The surface covered by the binder, on an ATP-dependent endonuclease from Pseudomonadota, consisted of two largely hydrophobic β-strands and the helices and loops around them. The binder was an 88-residue minibinder. No experiments informed this work, and all structures and effects on binding were predicted by computation.

Target sequence: MPADFKCGSGVIAIKEDGVHIIAIGGTSFRRYLELARLLENRVAALRDNDGNYQQNCDERYADVICSRSRVFADRDNTRSTFEISLYQDNADLCDTLFRGPRRTLTVQEYMLANKAEAAFRLLQLHAGELTVPDYIQEALAWIRE

Starting binder sequence: KEKKKKKIISAALFLVLLLQLLAAEAAEEDPDADIERTVSVYIEDDDEPNVVVTVTATKVGGVITYTPSISPATSPEPNNIILLDFFN

In silico complex, binder last:
Amino acid sequence: MPADFKCGSGVIAIKEDGVHIIAIGGTSFRRYLELARLLENRVAALRDNDGNYQQNCDERYADVICSRSRVFADRDNTRSTFEISLYQDNADLCDTLFRGPRRTLTVQEYMLANKAEAAFRLLQLHAGELTVPDYIQEALAWIRE
Amino acid sequence: KEKKKKKIISAALFLVLLLQLLAAEAAEEDPDADIERTVSVYIEDDDEPNVVVTVTATKVGGVITYTPSISPATSPEPNNIILLDFFN
């Protein structure tokens, strides 16, 4: 199968590049960034800017960052979470999908209040059609260098 | 339990975003080729067994299908790491 040959020997394309993805369940980024100083491998830490990129993403980790670690987040403070960045990069699509005449919330507010349901609907109806926020593109490019 | 389900769904969306980027890269090399790409995320949880969420993108005849799955986690070898803290 032609497509099978392009997968190489692994079932996961990111694993072929030596990349492992971990969604943290309550452990702080700081602990992982501290450990990165001992690793030969890179760590890309993706997080929300929470309305203050400089304080929360740039300055907060300055004492633990090394050449093998980097924090990635949206640099626009008005795009404070992943859901907001995703909405703003896909506004027409999301407006069509989630706008309703009976809703009191804006589409962005709805998506923030219903993160899992919004994600499920986007996956169900628009997988493959989404514009990826720049900071996620940057992180993927950096970790694969 | 319901919080973990929400995290899994959100992680699958993130994996689809990565697969869109990887598929676009493969299409630049050969726009007509069939494609199979798989990405996984390890969901770390302090209170419950860890799981792996996987999405496979398969392009056949110009149609791309995204297939999610969930499996019990086994520890992989050390690699470069992407850490995510979106899904709390």
């Amino acid at each position: 199968m032609p497509a099978d040959f392009k997968c190489g020997s692994g079932v996961i394309a990111i694993k072929e590049d030596g990349v492992h993805i971990i969604a943290i369940g309550g452990t702080s980024f700081r602990r992982y960034l501290e450990l990165a100083r001992l690793l030969e491998n890179r760590v890309a830490a993706l997080r929300d800017n929470d309305g203050n990129y400089q304080q929360n993403c740039d300055e907060r980790y300055a004492d633990v960052i090394c050449s093998r670690s980097r924090v990635f987040a949206d640099r626009d403070n008005t795009r404070s979470t992943f859901e907001i960045s995703l909405y703003q990069d896909n506004a027409d699509l999301c407006d069509t999908l989630f706008r309703g005449p009976r809703r009191t919330l804006t589409v962005q507010e709805y998506m923030l209040a219903n993160k899992a349901e919004a994600a499920f609907r986007l996956l169900q109806l628009h997988a493959g059609e989404l514009t990826v926020p720049d900071y996620i593109q940057e992180a993927l490019a950096w970790i694969r260098e | 339990k319901e919080k973990k389900k929400k995290k899994i769904i959100s992680a699958a969306l993130f994996l689809v975003l990565l697969l869109q980027l990887l598929a676009a890269e493969a299409a630049e090399e050969d726009p007509d080729a069939d494609i199979e790409r798989t990405v996984s995320v390890y969901i770390e949880d302090d209170d419950e067994p860890n799981v792996v969420v996987t999405v496979t993108a398969t392009k056949v005849g110009g149609v791309i299908t995204y297939t999610p799955s969930i499996s019990p986690a086994t520890s992989p070898e050390p690699n470069n790491i992407i850490l995510l803290d979106f899904f709390n």

In the starting model, the binder's fourth strand (Asn80 to Leu84) ran between the two target strands and formed backbone hydrogen bonds with both. Its first helix laid nonpolar side chains against target Phe82, Leu123, Leu140 and their neighbours. Each variant was compared with the baseline, the best design at that point, and all substitutions refer to the binder.

V16T/L22D/R37I/F86I left predicted binding essentially unchanged. Binder Thr16 kept the valine's contacts, Ile37 reached target Ile12, and Asp22 formed a salt bridge with target Arg144 as binder Glu25 lost its own. Binder Ile86 retained target Arg47 and Phe82 but gave up Leu46 and Tyr135. Gains and losses may have cancelled, and the starting design remained the baseline.

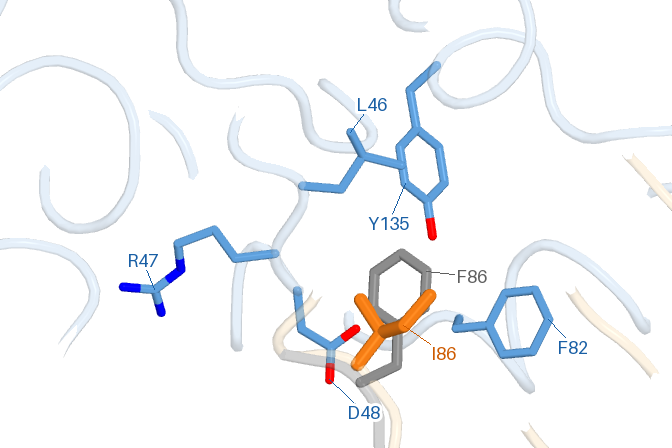
F86I beside target Leu46, Arg47, Phe82 and Tyr135, with the old side chain in gray, the new one in orange and target residues in blue. Each close-up shows one of several predicted models, with close polar atoms joined by dashes; the text goes by what most predictions agree on, which may be fewer bonds.

S40M/V41W/N79Y/N80M ranked far worse, and the binder could not be placed reliably on the target. Binder Val41 had rested against target Ile21, Ile22 and Ala23, while Asn80 had paired with the backbone of target Gly18 and His20. Bulkier side chains may have disrupted the strand pairing, although no single substitution could be blamed.

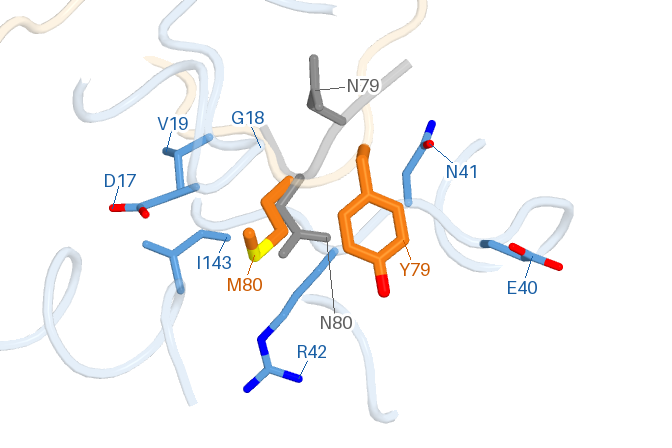
N80M and N79Y near target Gly18, Val19, Arg42 and Ile143.

L22Q/E36I/T38M/F86M was predicted to be harmless but was not retained. Binder Ile36 touched target Val11, Met38 made a backbone hydrogen bond with target Ile12, and Gln22 stayed against target Ile14. Binder Met86 preserved the phenylalanine's contacts except that with target Arg47. The extra contact along the binder's first strand brought no net advantage in this combination.

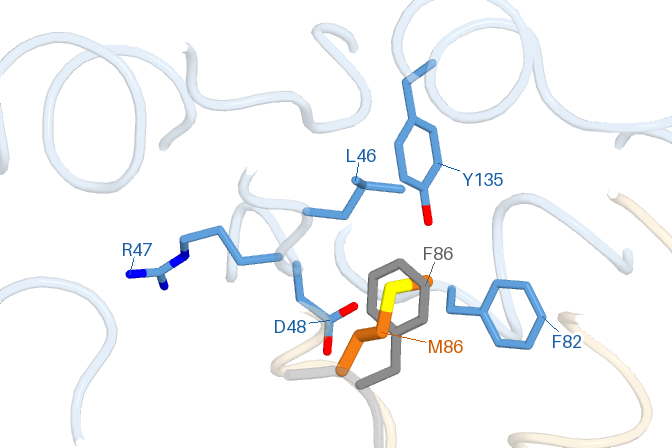
F86M with target Leu46, Arg47, Phe82 and Tyr135.

With D30S/A33M/V41W/F86H, computed binding went down sharply, and no dependable model of the complex emerged. Binder positions 30 and 33 had made no consistent contact with the target, whereas Val41 and Phe86 had. Because this variant shared V41W with the earlier large loss, crowding of the target strand by tryptophan was a plausible common cause, though it was not tested alone.

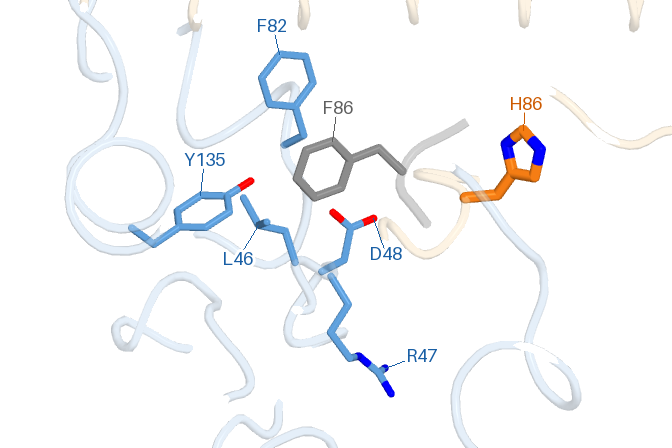
F86H alongside target Leu46, Arg47, Phe82 and Tyr135.

Q20R reduced predicted binding. Binder Gln20, in the first helix, had hydrogen-bonded to the backbone of target Gly128, Glu129 and Leu130. Arginine lost the bond to target Glu129 and the packing against Leu130. A glutamine amide both donates and accepts hydrogen bonds, which probably suited this loop better than the longer arginine side chain, a donor only.

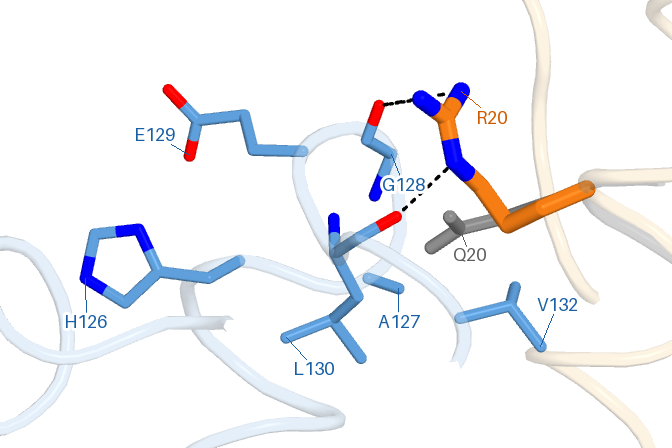
Q20R at target Gly128, Glu129 and Leu130.

A33K/E36D/L83V/D85A ranked level with the baseline. Binder positions 33 and 36 remained without stable target contacts. In the fourth strand, Val83 kept target Ile24 and Tyr32 but no longer reached Ile22, Phe29, Val43 or Ala45. Binder Val83 and Ala85 both preserved their backbone hydrogen bonds, which may explain why smaller side chains were tolerated.

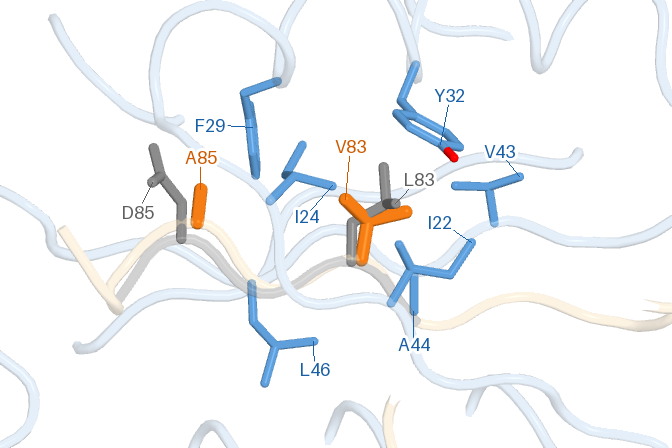
L83V and D85A among target Ile22, Ile24, Phe29, Tyr32 and Leu46.

The predicted effect of N88F was neutral. The binder's terminal asparagine had only grazed target Ile24, and phenylalanine settled against both Ala23 and Ile24 of the target. Neighbouring binder Phe87 lost target Ala23, however, so the new packing may largely have replaced the old.

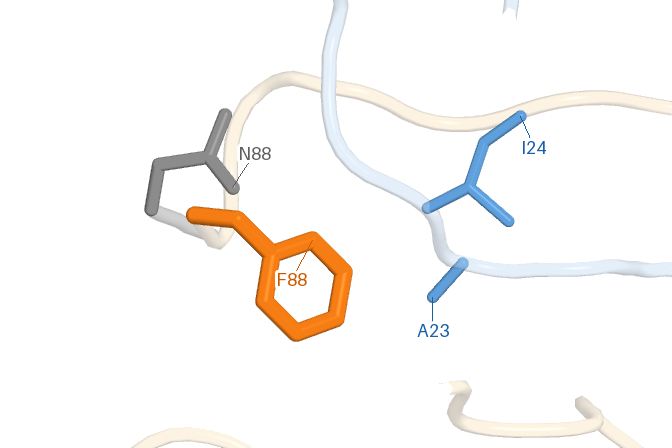
N88F next to target Ala23 and Ile24.

N79E made no appreciable difference to computed binding. In the loop before the binder's fourth strand, glutamate kept the contact with target Gly18 and added His20, an addition that apparently counted for little.

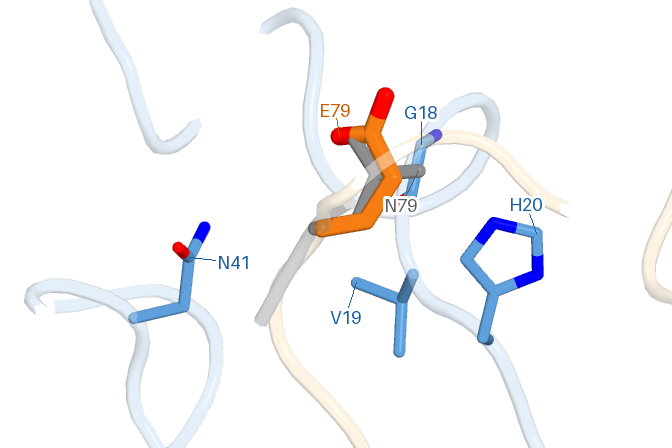
N79E with target Gly18, Val19, His20 and Asn41.

V39A was predicted to be harmless. Binder Val39, in the first strand, had leaned on target Ile14, which alanine scarcely reached. This hydrophobic contact therefore seemed dispensable.

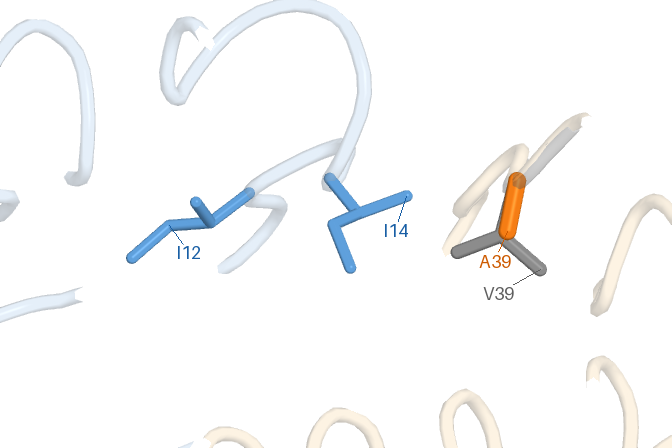
V39A near target Ile12 and Ile14.

Y66M ranked worse than the baseline. Binder Tyr66, in the third strand, had covered target Ala127 and Gly128, whereas methionine touched only Ala127. Glycine leaves the backbone accessible, and a flat ring probably lay against it better than a flexible chain could.

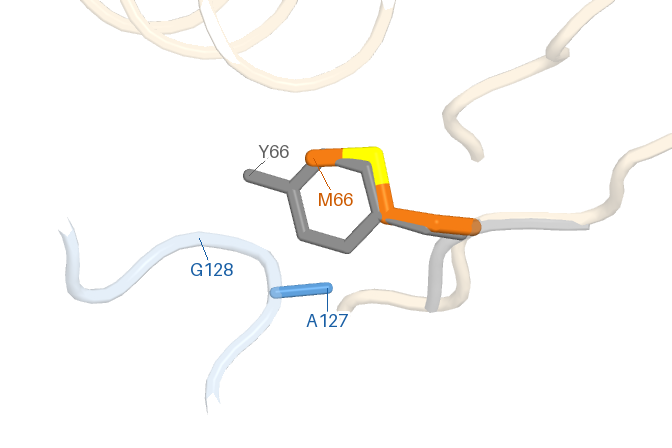
Y66M beside target Ala127 and Gly128.

Predicted binding was about the same after A33W/N80K/I81M/I82M. Binder Trp33 found no lasting partner, and Lys80 hydrogen-bonded to the backbone of target Glu145 in place of Arg42. Binder Met81 added target Asn41 and Val43, while Met82 exchanged target Val19 and Ile143 for Leu46, Ala139 and Leu140. The strand pairing survived, again suggesting that this segment accepted varied side chains while its backbone stayed in register.

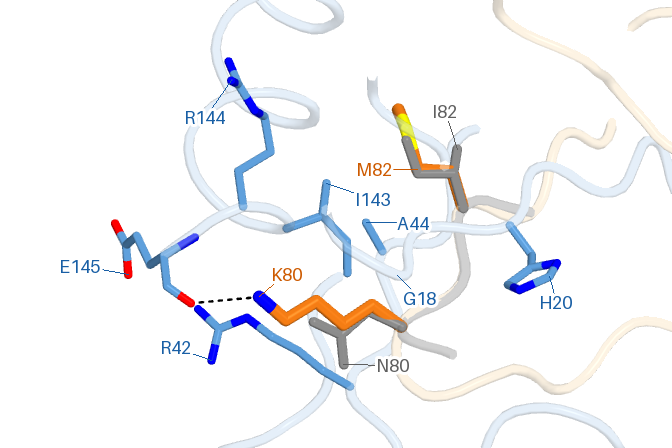
I82M and N80K with target Gly18, His20, Arg42, Ile143 and Glu145.

D85S had a neutral predicted effect. Like aspartate, serine touched target Phe29 and made a backbone hydrogen bond with target Leu46, so the negative charge appeared unnecessary. The baseline was still the starting design.

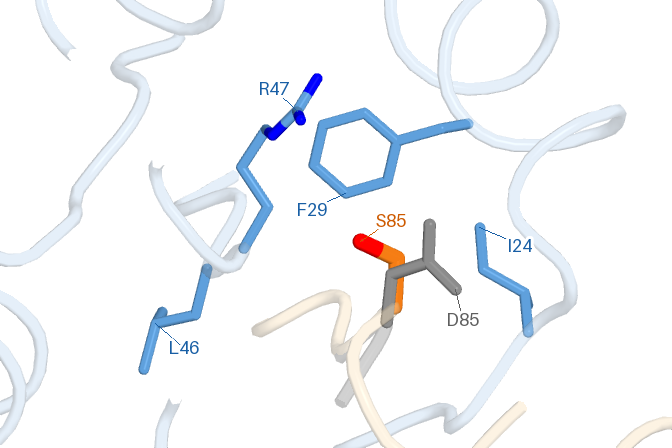
D85S near target Ile24, Phe29, Leu46 and Arg47.

F86R improved predicted binding and was carried forward as the new baseline. Binder Phe86, in the loop after the fourth strand, had sat among target Leu46, Arg47, Phe82 and Tyr135. Arginine gave up those contacts for a salt bridge with target Asp48. The charge pair presumably outweighed both the lost packing and the proximity of positively charged target Lys115.

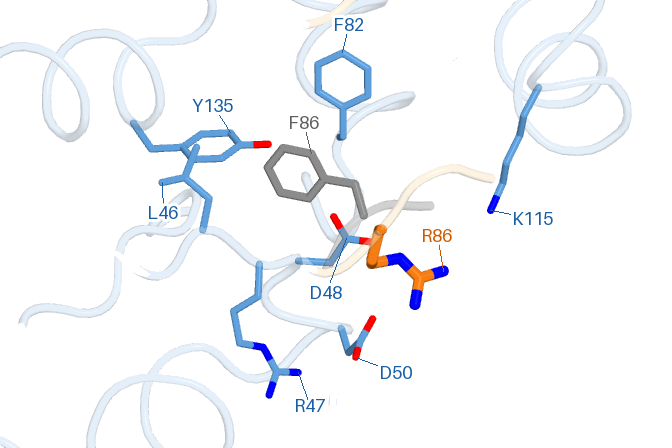
F86R with target Leu46, Arg47, Asp48, Phe82, Lys115 and Tyr135.

On this baseline, the predicted effect of Y66N was strongly negative. Where tyrosine had covered target Ala127 and Gly128, asparagine merely brushed target Leu125 and Ala127. Binder Val16 also lost target Ala127, and binder Gln20 lost its hydrogen bond to target Glu129. New contacts from binder Ala12 and Ile64 apparently did not compensate. Together with the methionine result, this suggested that the ring helped to seat the binder against the target loop.

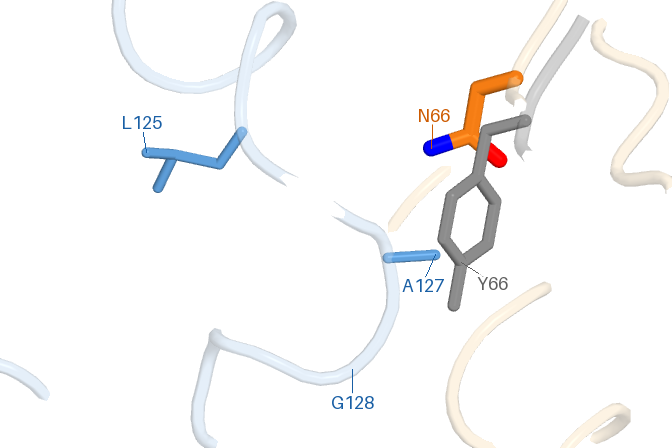
Y66N near target Leu125, Ala127 and Gly128.

S40D/V41A/Y66F/P78L left computed binding about where it was and was not adopted. Binder Phe66 kept target Ala127 and Gly128, consistent with the ring mattering more than the hydroxyl. Binder Ala41 retained target Ile21 but lost Ile22, and Asp40 made only glancing contact. Binder Leu78 exchanged packing against target His20 for a backbone hydrogen bond to target Asn41. A smaller side chain at binder position 41 was thus tolerated, at least in this combination.

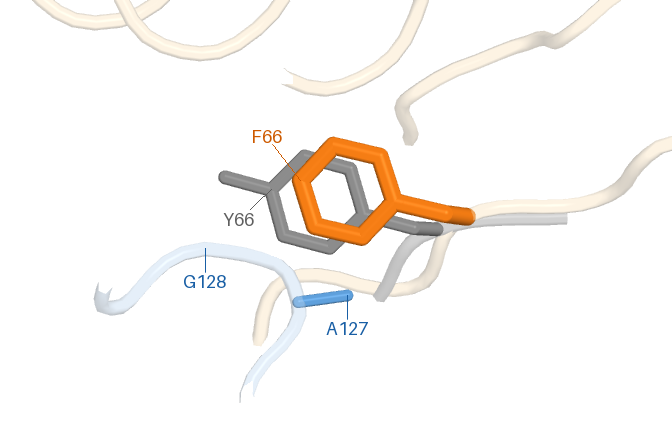
Y66F alongside target Ala127 and Gly128.

S10M/Y66F/I81M/R86I ranked better and became the baseline. Binder Ser10 had hardly reached target Ala119, whereas Met10 extended from the first helix to target Phe82, Glu83 and Lys115. Binder Phe66 preserved the ring contacts, and Met81 moved its packing from target Ile22 to Val43 with its backbone bonds intact. Binder Ile86 surrendered the salt bridge with target Asp48, but removed the like charge near target Lys115 and restored contact with Arg47 and Phe82. Joint packing of binder Met10 and Ile86 around target Phe82 offered a plausible explanation, although no variant isolated the source of the gain.

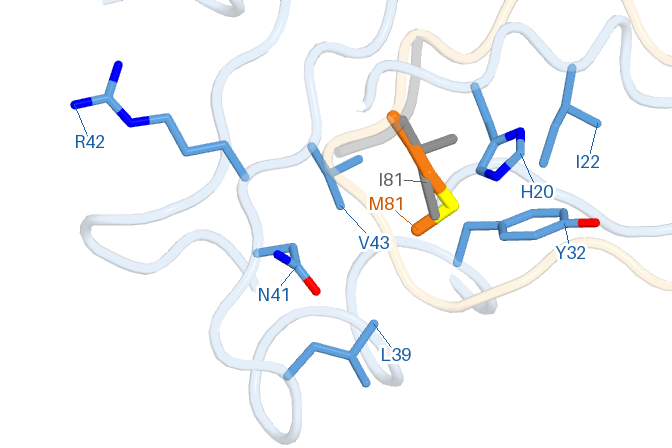
I81M among target Ile22, Asn41, Arg42 and Val43.

This variant was the best design overall. It differed from the start by S10M/Y66F/I81M/F86I, ranked better than the starting design, and had a confidently predicted interface.

Final binder sequence: KEKKKKKIIMAALFLVLLLQLLAAEAAEEDPDADIERTVSVYIEDDDEPNVVVTVTATKVGGVITFTPSISPATSPEPNNMILLDIFN

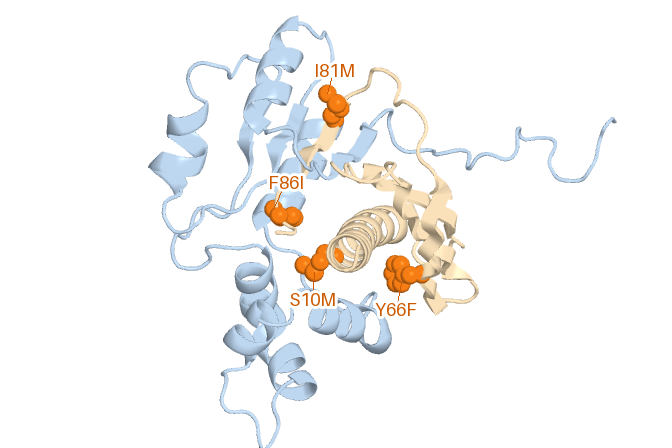
The final complex, with the target in pale blue, the binder in pale orange and the side chains that differ from the start as orange spheres.

Taken together, the predictions favored a binder whose residues 80 to 85 paired through their backbone with both target strands, with considerable freedom in their side chains. Binder Leu13, Phe14, Leu17, Leu18 and Leu21 supplied a hydrophobic helical face, although they were never varied. The clearest preferences lay at the target loop from Ala127 to Leu130, which was best matched by glutamine at binder position 20 and an aromatic ring, tyrosine or phenylalanine, at position 66. Predicted gains came from arginine at binder position 86, paired with target Asp48, and then from a combination that placed binder Met10 and Ile86 against target Phe82. Extra peripheral contacts generally made little difference. The predictions argued against arginine at binder position 20, against methionine and especially asparagine at position 66, and, less certainly, against a side chain as large as tryptophan at position 41, where valine or alanine was accommodated.